Biochemist: The target is an AsnC/Lrp ligand binding domain-containing transcription regulator from Alphaproteobacteria: MTCLFVQIRCRPGTAYEVAAQIVMREIHSELYSTSGDFDLMMKLYVSNGEDIGMFINDNLLNIDGIERTYTIQTFKAF

The starting binder is an antibody Fv: VH: EVQLVQSGAEVKKPGESLKISCKGSGYDISKRAVGWVRQMPGEGLEWLGIILSLVDFIKYSPSFQGQVTISVDKSINTAYLHWSSLKASDTAMYFCARIDPKERNKGKDVYAWDPWGQGTLVTVSS VL: EIQMTQSPSTLSASVGDRVTITCRASQSIGTNLAWYQQKPGKAPKLLIYKASSLHSGVPSRFSASGSGTEFTLTISGLQPDDFATYYCQQDTLFPSAFGQGTKVEIK

Folding the sequences together gives this model.
Amino acid sequence: MTCLFVQIRCRPGTAYEVAAQIVMREIHSELYSTSGDFDLMMKLYVSNGEDIGMFINDNLLNIDGIERTYTIQTFKAF
Amino acid sequence: EVQLVQSGAEVKKPGESLKISCKGSGYDISKRAVGWVRQMPGEGLEWLGIILSLVDFIKYSPSFQGQVTISVDKSINTAYLHWSSLKASDTAMYFCARIDPKERNKGKDVYAWDPWGQGTLVTVSS
Amino acid sequence: EIQMTQSPSTLSASVGDRVTITCRASQSIGTNLAWYQQKPGKAPKLLIYKASSLHSGVPSRFSASGSGTEFTLTISGLQPDDFATYYCQQDTLFPSAFGQGTKVEIK
């Protein structure tokens, strides 16, 4: 399993609605509201060898209210 | 089997408060959205609000904002509709329902209200 | 908020008839529309989701179509059990108001 952190920028006023849709899809391990240029931070796990770009496109970017995502792939936990 | 069982019928006077319960069985009520509607005698369905307690999300119909409070008690798997000061015009049948995910979709996923509670008749009279 | 307008408000029909109920959304909702059936004193029951998908256990005489702003529910070969009020609504997590309802009455 590969751990990803995904920052999500939402259309103004939609962050909690986007969060609810993510939770109902059950694709997250952890989900937080955050300050700054992004509204949500999501931790999730994908299968090794997964096409990460396609996975994000198919499972996240088609949610109404998401304007942009920024994905951080991890390599090693300490 | 997934079920929602509501509290029994109530007769109230104007100015009294109301708390209707909606107990879930066969699933964790906090992990799915619960919707509330009312239906005045001979009228259509009026959407009151929804709650998804897992993300602390509550949305009320603009028509009922400030009149009603929706909550979930996770420890007893129960959703509540609370009305702080009833009027005679609040006489209605009240329903809860689970908002059930049916299908992923481009843009907005497909959800439907299924199953519904059996309804709670509330009569408000002097 | 998106408004749903149904027509007709009341429809009189006989057993065996083909009836069509219309729902119009105030703005485009794609295929995000559900239909519900309600009998007096009972909770609504889900019939159709995603504009045209039959919910499990719904008789095949029920069908539905539409996209954008215009949607229809059709009952082919009306049965005694079908005399009820029918409602449409967006089938999203955060829906708008229900349509005002269409009552199908026995002629």
């Amino acid at each position: 399993m590969t751990c990803l952190f995904v920052q999500i920028r939402c259309r103004p006023g939609t962050a909690y609605e986007v969060a609810a849709q993510i939770v109902m899809r059950e694709i997250h391990s952890e989900l937080y509201s955050t300050s700054g240029d992004f509204d949500l931070m999501m931790k999730l796990y994908v299968s090794n060898g997964e096409d990460i770009g396609m996975f994000i496109n198919d499972n996240l970017l088609n949610i109404d209210g998401i304007e942009r995502t920024y994905t951080i792939q991890t390599f090693k936990a300490f | 089997e997934v079920q929602l069982v509501q509290s029994g019928a109530e007769v109230k006077k104007p100015g009294e408060s109301l708390k209707i319960s909606c107990k879930g069985s066969g699933y964790d009520i906090s992990k799915r959205a619960v919707g509330w509607v009312r239906q005045m005698p001979g009228e259509g369905l009026e959407w009151l609000g929804i709650i998804l307690s897992l993300v602390d999300f509550i949305k009320y119909s603009p028509s009922f904002q400030g009149q009603v409070t929706i909550s979930v008690d996770k420890s007893i798997n129960t959703a509540y509709l609370h009305w702080s000061s009833l009027k005679a015009s609040d006489t209605a049948m009240y329903f809860c329902a689970r908002i059930d995910p049916k299908e992923r979709n481009k843009g907005k996923d497909v959800y439907a209200w299924d199953p519904w509670g059996q309804g709670t008749l509330v009569t408000v009279s002097s | 908020e998106i408004q749903m307008t149904q027509s007709p408000s009341t429809l009189s029909a006989s057993v065996g008839d083909r009836v069509t109920i219309t729902c119009r959304a105030s703005q485009s909702i794609g295929t995000n529309l559900a239909w519900y059936q309600q009998k007096p004193g009972k909770a609504p029951k889900l019939l159709i989701y995603k504009a045209s998908s039959l919910h499990s256990g719904v008789p095949s005489r029920f069908s539905a179509s539409g996209s954008g702003t215009e949607f229809t529910l059709t009952i082919s070969g009306l049965q005694p059990d079908d005399f009820a009020t029918y409602y449409c609504q967006q089938d999203t997590l955060f829906p708008s108001a229900f349509g005002q309802g269409t009552k199908v009455e026995i002629k």

Where do they meet?

Structural biologist: Mostly along the target's helix from Tyr16 to Arg25. The second loop of the heavy chain (HC) covers Ala20 and Val23, its third loop meets Arg25, and the light chain (LC) helps surround Met24. Residues without a chain label are the target's, and numbering runs sequentially along each chain. Structures and outcomes alike are computed rather than measured, with each effect reflecting how the predicted interface is rated.

Biochemist: What does HC Phe57Leu + LC Asn32Tyr do?

Structural biologist: HC Phe57 lies against Tyr16 and Glu17, while LC Asn32 has no lasting contact. Predicted binding is stronger, making this the running best. HC Leu57 only grazes Tyr16 and Ala20, and LC Tyr32 finds no partner, but the third HC loop gains hydrogen bonds to Gln21 and Arg25. The antibody may settle differently, though neither mutation can be credited alone.

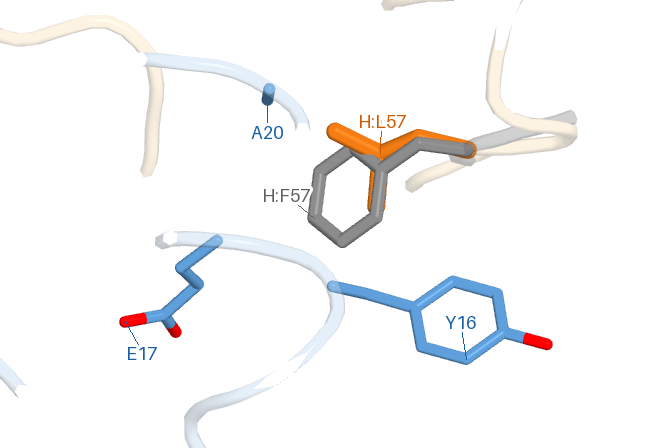
HC Phe57Leu, with the old side chain gray, the new one orange, and target Tyr16, Glu17 and Ala20 blue. In every panel, a dashed line is a polar contact in that particular model; the description keeps to bonds found in a majority of the models.

Biochemist: Building on that, what about HC Leu52His + HC Leu57Ile + HC Arg104Met?

Structural biologist: HC Leu52 rests on Ala20 and Met24, HC Leu57 brushes Tyr16 and Ala20, and HC Arg104 hydrogen-bonds to Asn59 and the Arg25 backbone. The candidate comes out far behind in the prediction, with no reliable placement. Plausibly, histidine is too polar for that hydrophobic patch, and methionine cannot supply arginine's hydrogen bonds.

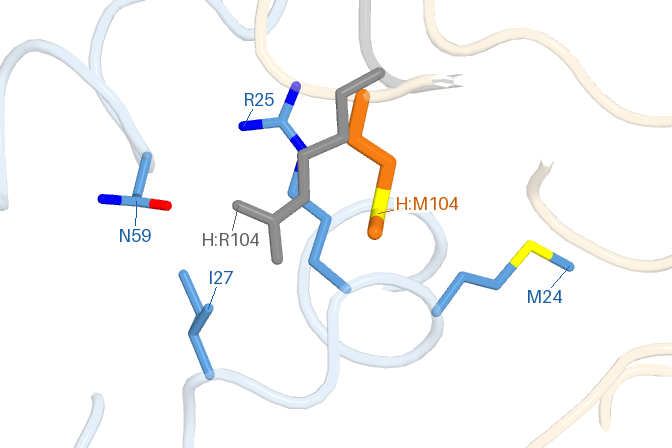
HC Arg104Met beside target Met24, Arg25, Ile27 and Asn59.

Biochemist: And HC Leu52Tyr + HC Gly107Asn + LC Leu93Ser?

Structural biologist: Both leucines touch Met24, and the HC Gly107 backbone hydrogen-bonds to Gln21, Asn62 and Asp64. The calculation strongly disfavors this set, and its new contacts are uncertain. Tyrosine may crowd the helix, serine offers less hydrophobic surface, and asparagine could restrict a turn that glycine allows.

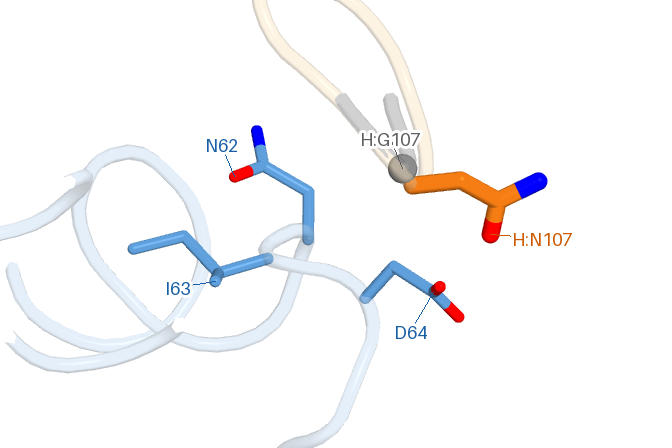
HC Gly107Asn with target Asn62, Ile63 and Asp64.

Biochemist: How does HC Leu52Arg + HC Val55Ile + HC Pro101Val fare?

Structural biologist: HC Leu52 covers Ala20 and Met24, HC Val55 sits on Ala19, Ala20 and Val23, and HC Pro101 skims Met24. Predicted binding is much weaker. No dependable arrangement emerges, but a charge and extra bulk would probably fit poorly against those small nonpolar side chains.

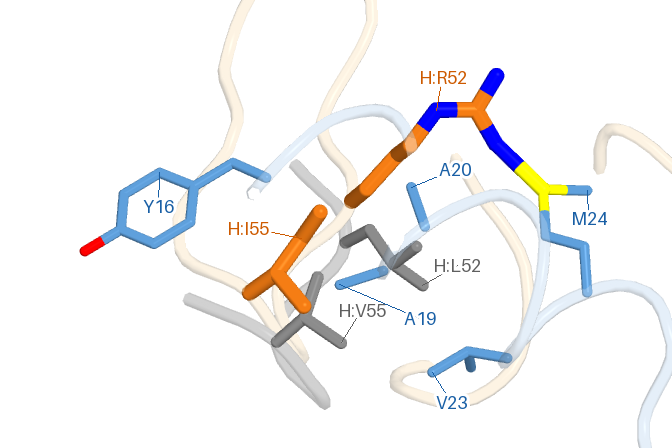
HC Val55Ile + HC Leu52Arg with target Ala19, Ala20, Val23 and Met24.

Biochemist: What about HC Leu52Ser + HC Arg104Pro + LC Leu93Phe?

Structural biologist: The leucines flank Met24, while HC Arg104 reaches Arg25 and Asn59. This is predicted to impair binding severely, and the pose is unresolved. Serine may leave a gap, proline may bend the loop, and phenylalanine may crowd Met24. Their effects cannot be separated.

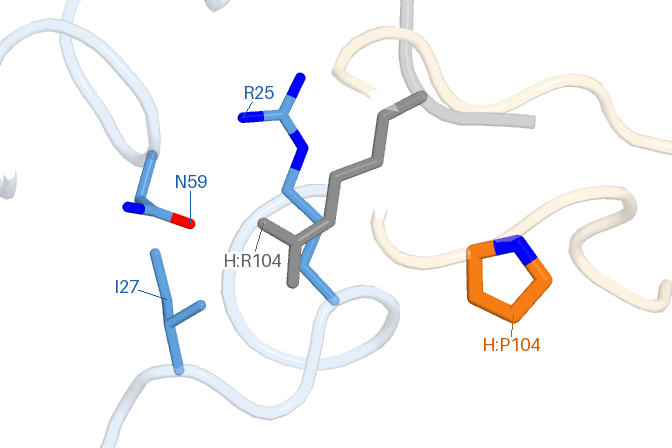
HC Arg104Pro, laid onto the earlier design's pose, with target Arg25, Ile27 and Asn59.

Biochemist: What happens with HC Ser30Thr + HC Pro101Leu?

Structural biologist: HC Ser30 makes no consistent contact, and HC Pro101 just reaches Met24. Predicted binding is about the same, so the running best stays. HC Leu101 now leans on Arg25, while HC Arg32 adds packing against Glu26 and a hydrogen bond to the Met24 backbone. The contacts don't explain why this brings no gain.

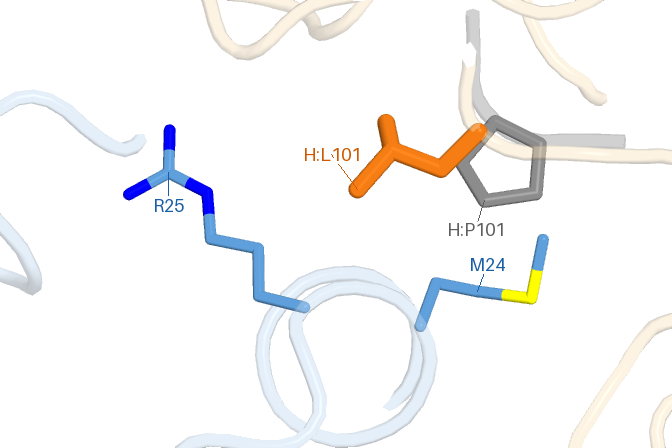
HC Pro101Leu beside target Met24 and Arg25.

Biochemist: And HC Arg104Glu + HC Gly107His + HC Tyr111Gln?

Structural biologist: HC Arg104 engages Arg25 and Asn59, HC Gly107 pairs with the backbone of Asn62 and Asp64, and HC Tyr111 covers Met24. The candidate falls far behind in the prediction, without a trustworthy pose. Glutamate might seem suited to Arg25, but any attraction is perhaps outweighed by disturbing three contact points in one loop.

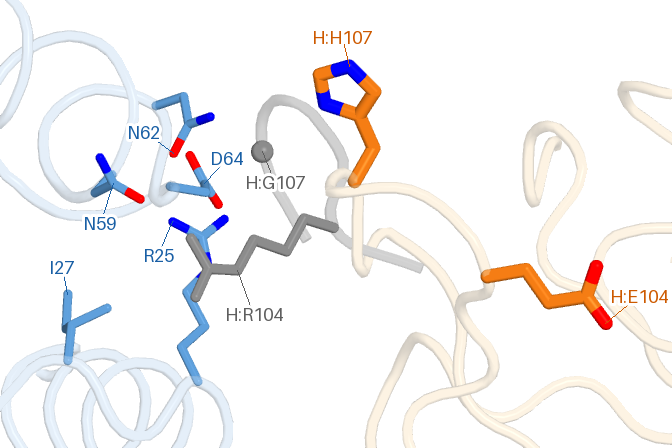
HC Gly107His + HC Arg104Glu, placed on the earlier design's pose, with target Arg25, Asn59, Asn62 and Asp64.

Biochemist: What comes of HC Asn105Ser + HC Lys108Asp?

Structural biologist: The HC Asn105 backbone hydrogen-bonds to Arg25, and HC Lys108 grazes Gln21 and Asp64. The pair is heavily disfavored by the calculation. Neither new residue holds a contact, and the loop loses hydrogen bonds to Asn59, Asn62 and Asp64, although HC Lys59 gains a salt bridge to Glu17. Swapping positive for negative near Asp64 may push the loop away.

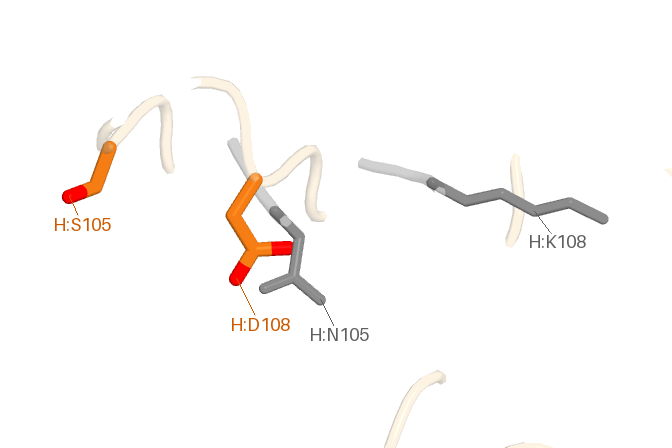
HC Lys108Asp + HC Asn105Ser, with the old binder laid onto the new pose and no target residue near enough to draw.

Biochemist: How about HC Lys106Arg + HC Lys108Pro?

Structural biologist: Both lysines make only glancing contact, the first with Asn62 and the second with Gln21 and Asp64. Predicted binding is weaker. HC Arg106 still brushes Asn62 and HC Pro108 brushes Gln21, but the loop's backbone loses hydrogen bonds to Gln21, Arg25 and Asp64. That again suggests HC Lys108 helps position the loop.

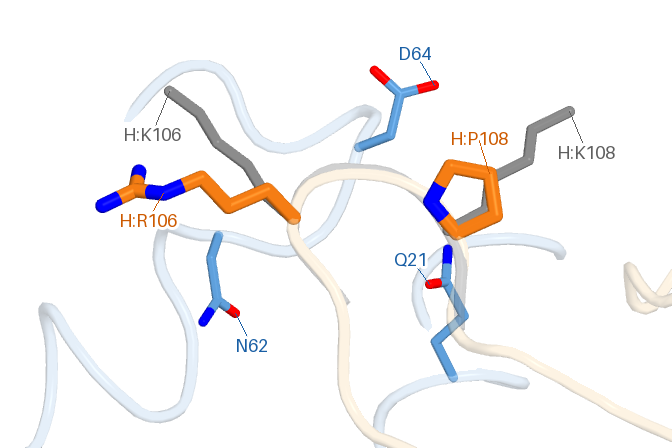
HC Lys108Pro + HC Lys106Arg with target Gln21, Asn62 and Asp64.

Biochemist: What does HC Arg32Leu + LC Leu93Pro + LC Phe94Ala do?

Structural biologist: HC Arg32 forms a salt bridge with Glu26 and, like LC Leu93, touches Met24. LC Phe94 lies against Glu17. The mutations are predicted to impair binding greatly. HC Leu32 keeps the Met24 contact but cannot pair with Glu26, and both LC positions let go. A gained salt bridge from HC Lys59 to Glu17 apparently cannot compensate.

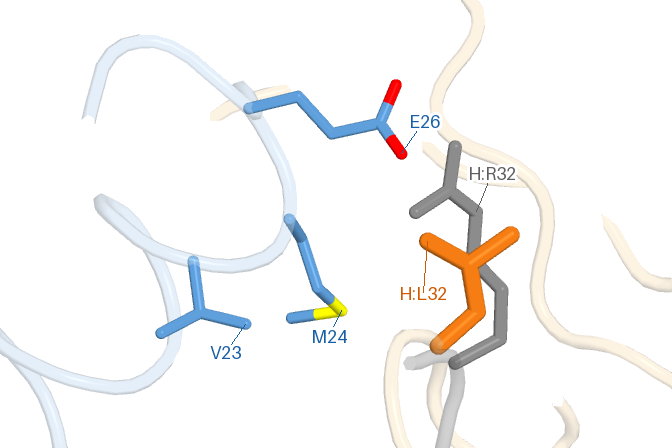
HC Arg32Leu beside target Val23, Met24 and Glu26.

Biochemist: And HC Arg32Tyr + HC Asp109Thr?

Structural biologist: HC Arg32 pairs with Glu26, and HC Asp109 pairs with Arg25 while its backbone hydrogen-bonds to Gln21. Predicted binding is far weaker. The placement is too uncertain to read, but removing the charged partners of two adjacent target residues is a likely cause.

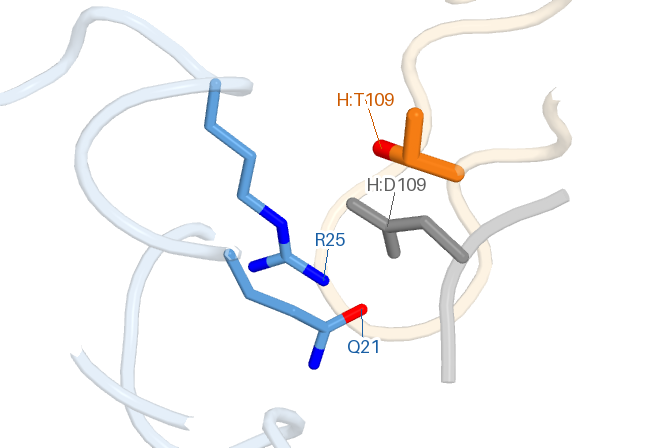
HC Asp109Thr, overlaid on the earlier design's pose, with target Gln21 and Arg25.

Biochemist: What about HC Arg104Tyr + HC Asp109Tyr?

Structural biologist: Both original residues hold Arg25, the arginine by packing and a hydrogen bond, the aspartate by charge. This candidate comes out behind in the prediction. HC Tyr109 rests against Arg25, HC Tyr104 has no stable partner, and HC Gly107 trades its backbone pairing with Asn62 and Asp64 for other hydrogen bonds. Aromatic packing seems an incomplete substitute for the polar network.

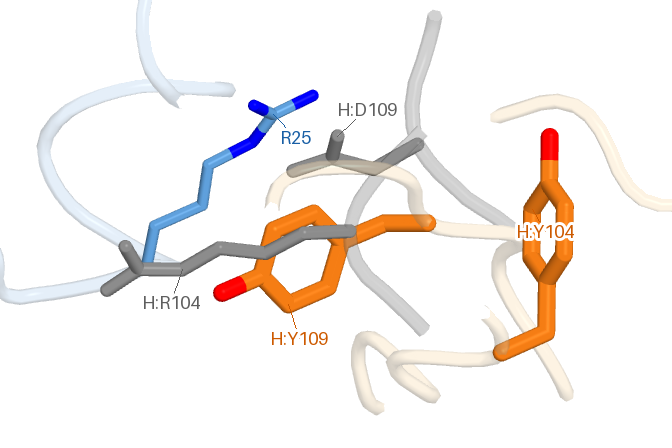
HC Arg104Tyr + HC Asp109Tyr near target Arg25, with the old binder laid onto the new pose.

Biochemist: How does HC Pro101Leu + HC Val110Tyr + LC Pro95Val fare?

Structural biologist: HC Pro101 skims Met24, and the other two have no regular contact. The calculation favors this candidate, which becomes the running best. HC Leu101 lies against Arg25, while HC Tyr110 and LC Val95 still lack partners. HC Lys59 pairs with Glu17, LC Leu93 reaches Ala20 and LC Phe94 reaches Gln21, though some hydrogen bonds to Arg25 and Asn62 disappear. Since HC Pro101Leu brought no gain alongside HC Ser30Thr, the other mutations may contribute indirectly by reshaping the loops.

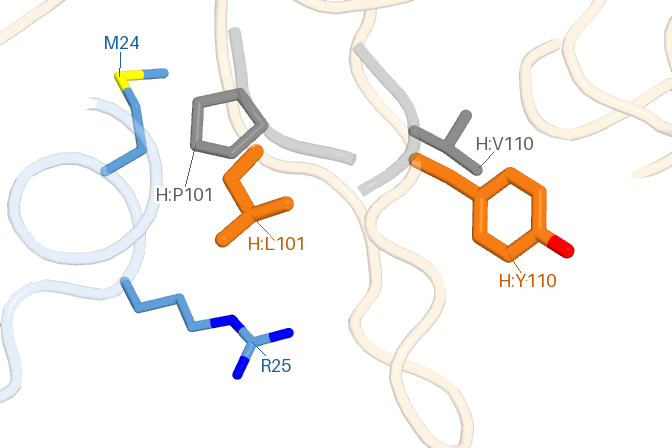
HC Pro101Leu + HC Val110Tyr with target Met24 and Arg25.

Biochemist: From there, what does HC Trp113Tyr + LC Gly30Asp do?

Structural biologist: Neither original residue keeps contact with the target. Predicted binding is essentially unchanged, and the running best stands. The replacements make no steady contact either, which probably explains why they are tolerated.

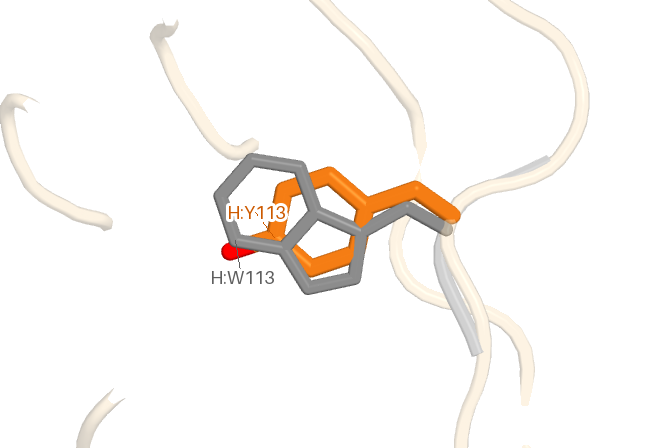
HC Trp113Tyr, with no target residue close enough to draw.

Biochemist: And HC Ala33Gln + HC Leu57Ile + LC Phe94Ile?

Structural biologist: HC Ala33 grazes Met24, HC Leu57 brushes Tyr16 and Ala20, and LC Phe94 spans Glu17 and Gln21. Predicted binding is much weaker. HC Ile57 sits more snugly and HC Gln33 still grazes Met24, but LC Ile94 keeps only Glu17, leaving Gln21 to LC Leu93, and HC Leu52 loses Met24. The longer glutamine or the missing ring may disturb the fit around the helix.

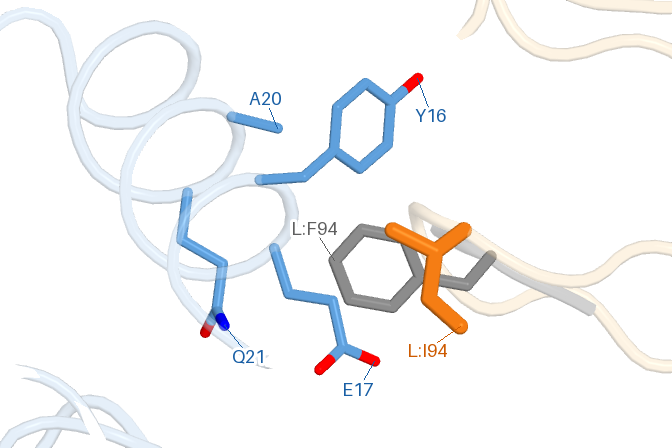
LC Phe94Ile with target Tyr16, Glu17, Ala20 and Gln21.

Biochemist: Which design is best overall?

Structural biologist: The one carrying HC Phe57Leu + HC Pro101Leu + HC Val110Tyr + LC Asn32Tyr + LC Pro95Val. It comes out far ahead of the start in the prediction, with moderate confidence in its interface. Its sequence is: VH: EVQLVQSGAEVKKPGESLKISCKGSGYDISKRAVGWVRQMPGEGLEWLGIILSLVDLIKYSPSFQGQVTISVDKSINTAYLHWSSLKASDTAMYFCARIDLKERNKGKDYYAWDPWGQGTLVTVSS VL: EIQMTQSPSTLSASVGDRVTITCRASQSIGTYLAWYQQKPGKAPKLLIYKASSLHSGVPSRFSASGSGTEFTLTISGLQPDDFATYYCQQDTLFVSAFGQGTKVEIK

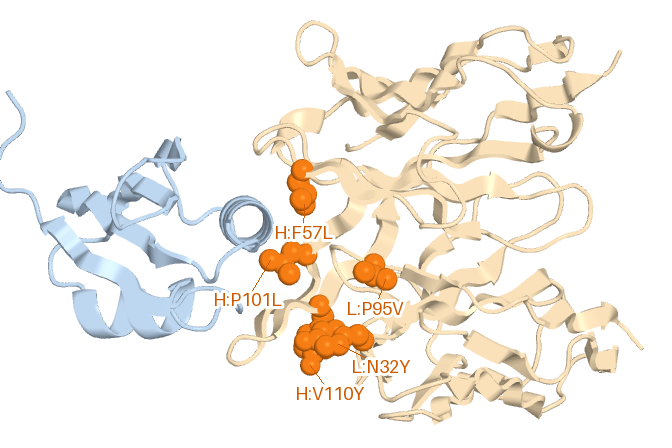
The final complex, with the target pale blue, the binder pale orange, and side chains that differ from the start as orange spheres.

Biochemist: So what does this target want from a binder?

Structural biologist: The predictions favor a hydrophobic center with matched charges around it. Aliphatic side chains at HC Leu52, HC Leu54, HC Val55 and LC Leu93 cover the patch formed by Ala19, Ala20, Val23 and Met24. Aromatic rings complete the cover, HC Tyr111 on Met24 and LC Phe94 across Glu17 and Gln21. At the rim, positive HC Arg32 and HC Lys59 meet Glu26 and Glu17 respectively, and negative HC Asp109 meets Arg25. HC Leu101 and HC Arg104 also lie along Arg25, the arginine hydrogen-bonding to Asn59 despite the nearby like charge.

The calculation disfavors candidates that put polar or bulky residues in place of HC Leu52, remove the salt bridges to Arg25 or Glu26, shrink LC Phe94, or replace LC Leu93, HC Arg104, HC Gly107 or HC Lys108. Those mutations all come in combinations, so each position's role is an inference. The favored candidates keep these residues and vary the edges of the interface and the loop positions behind it.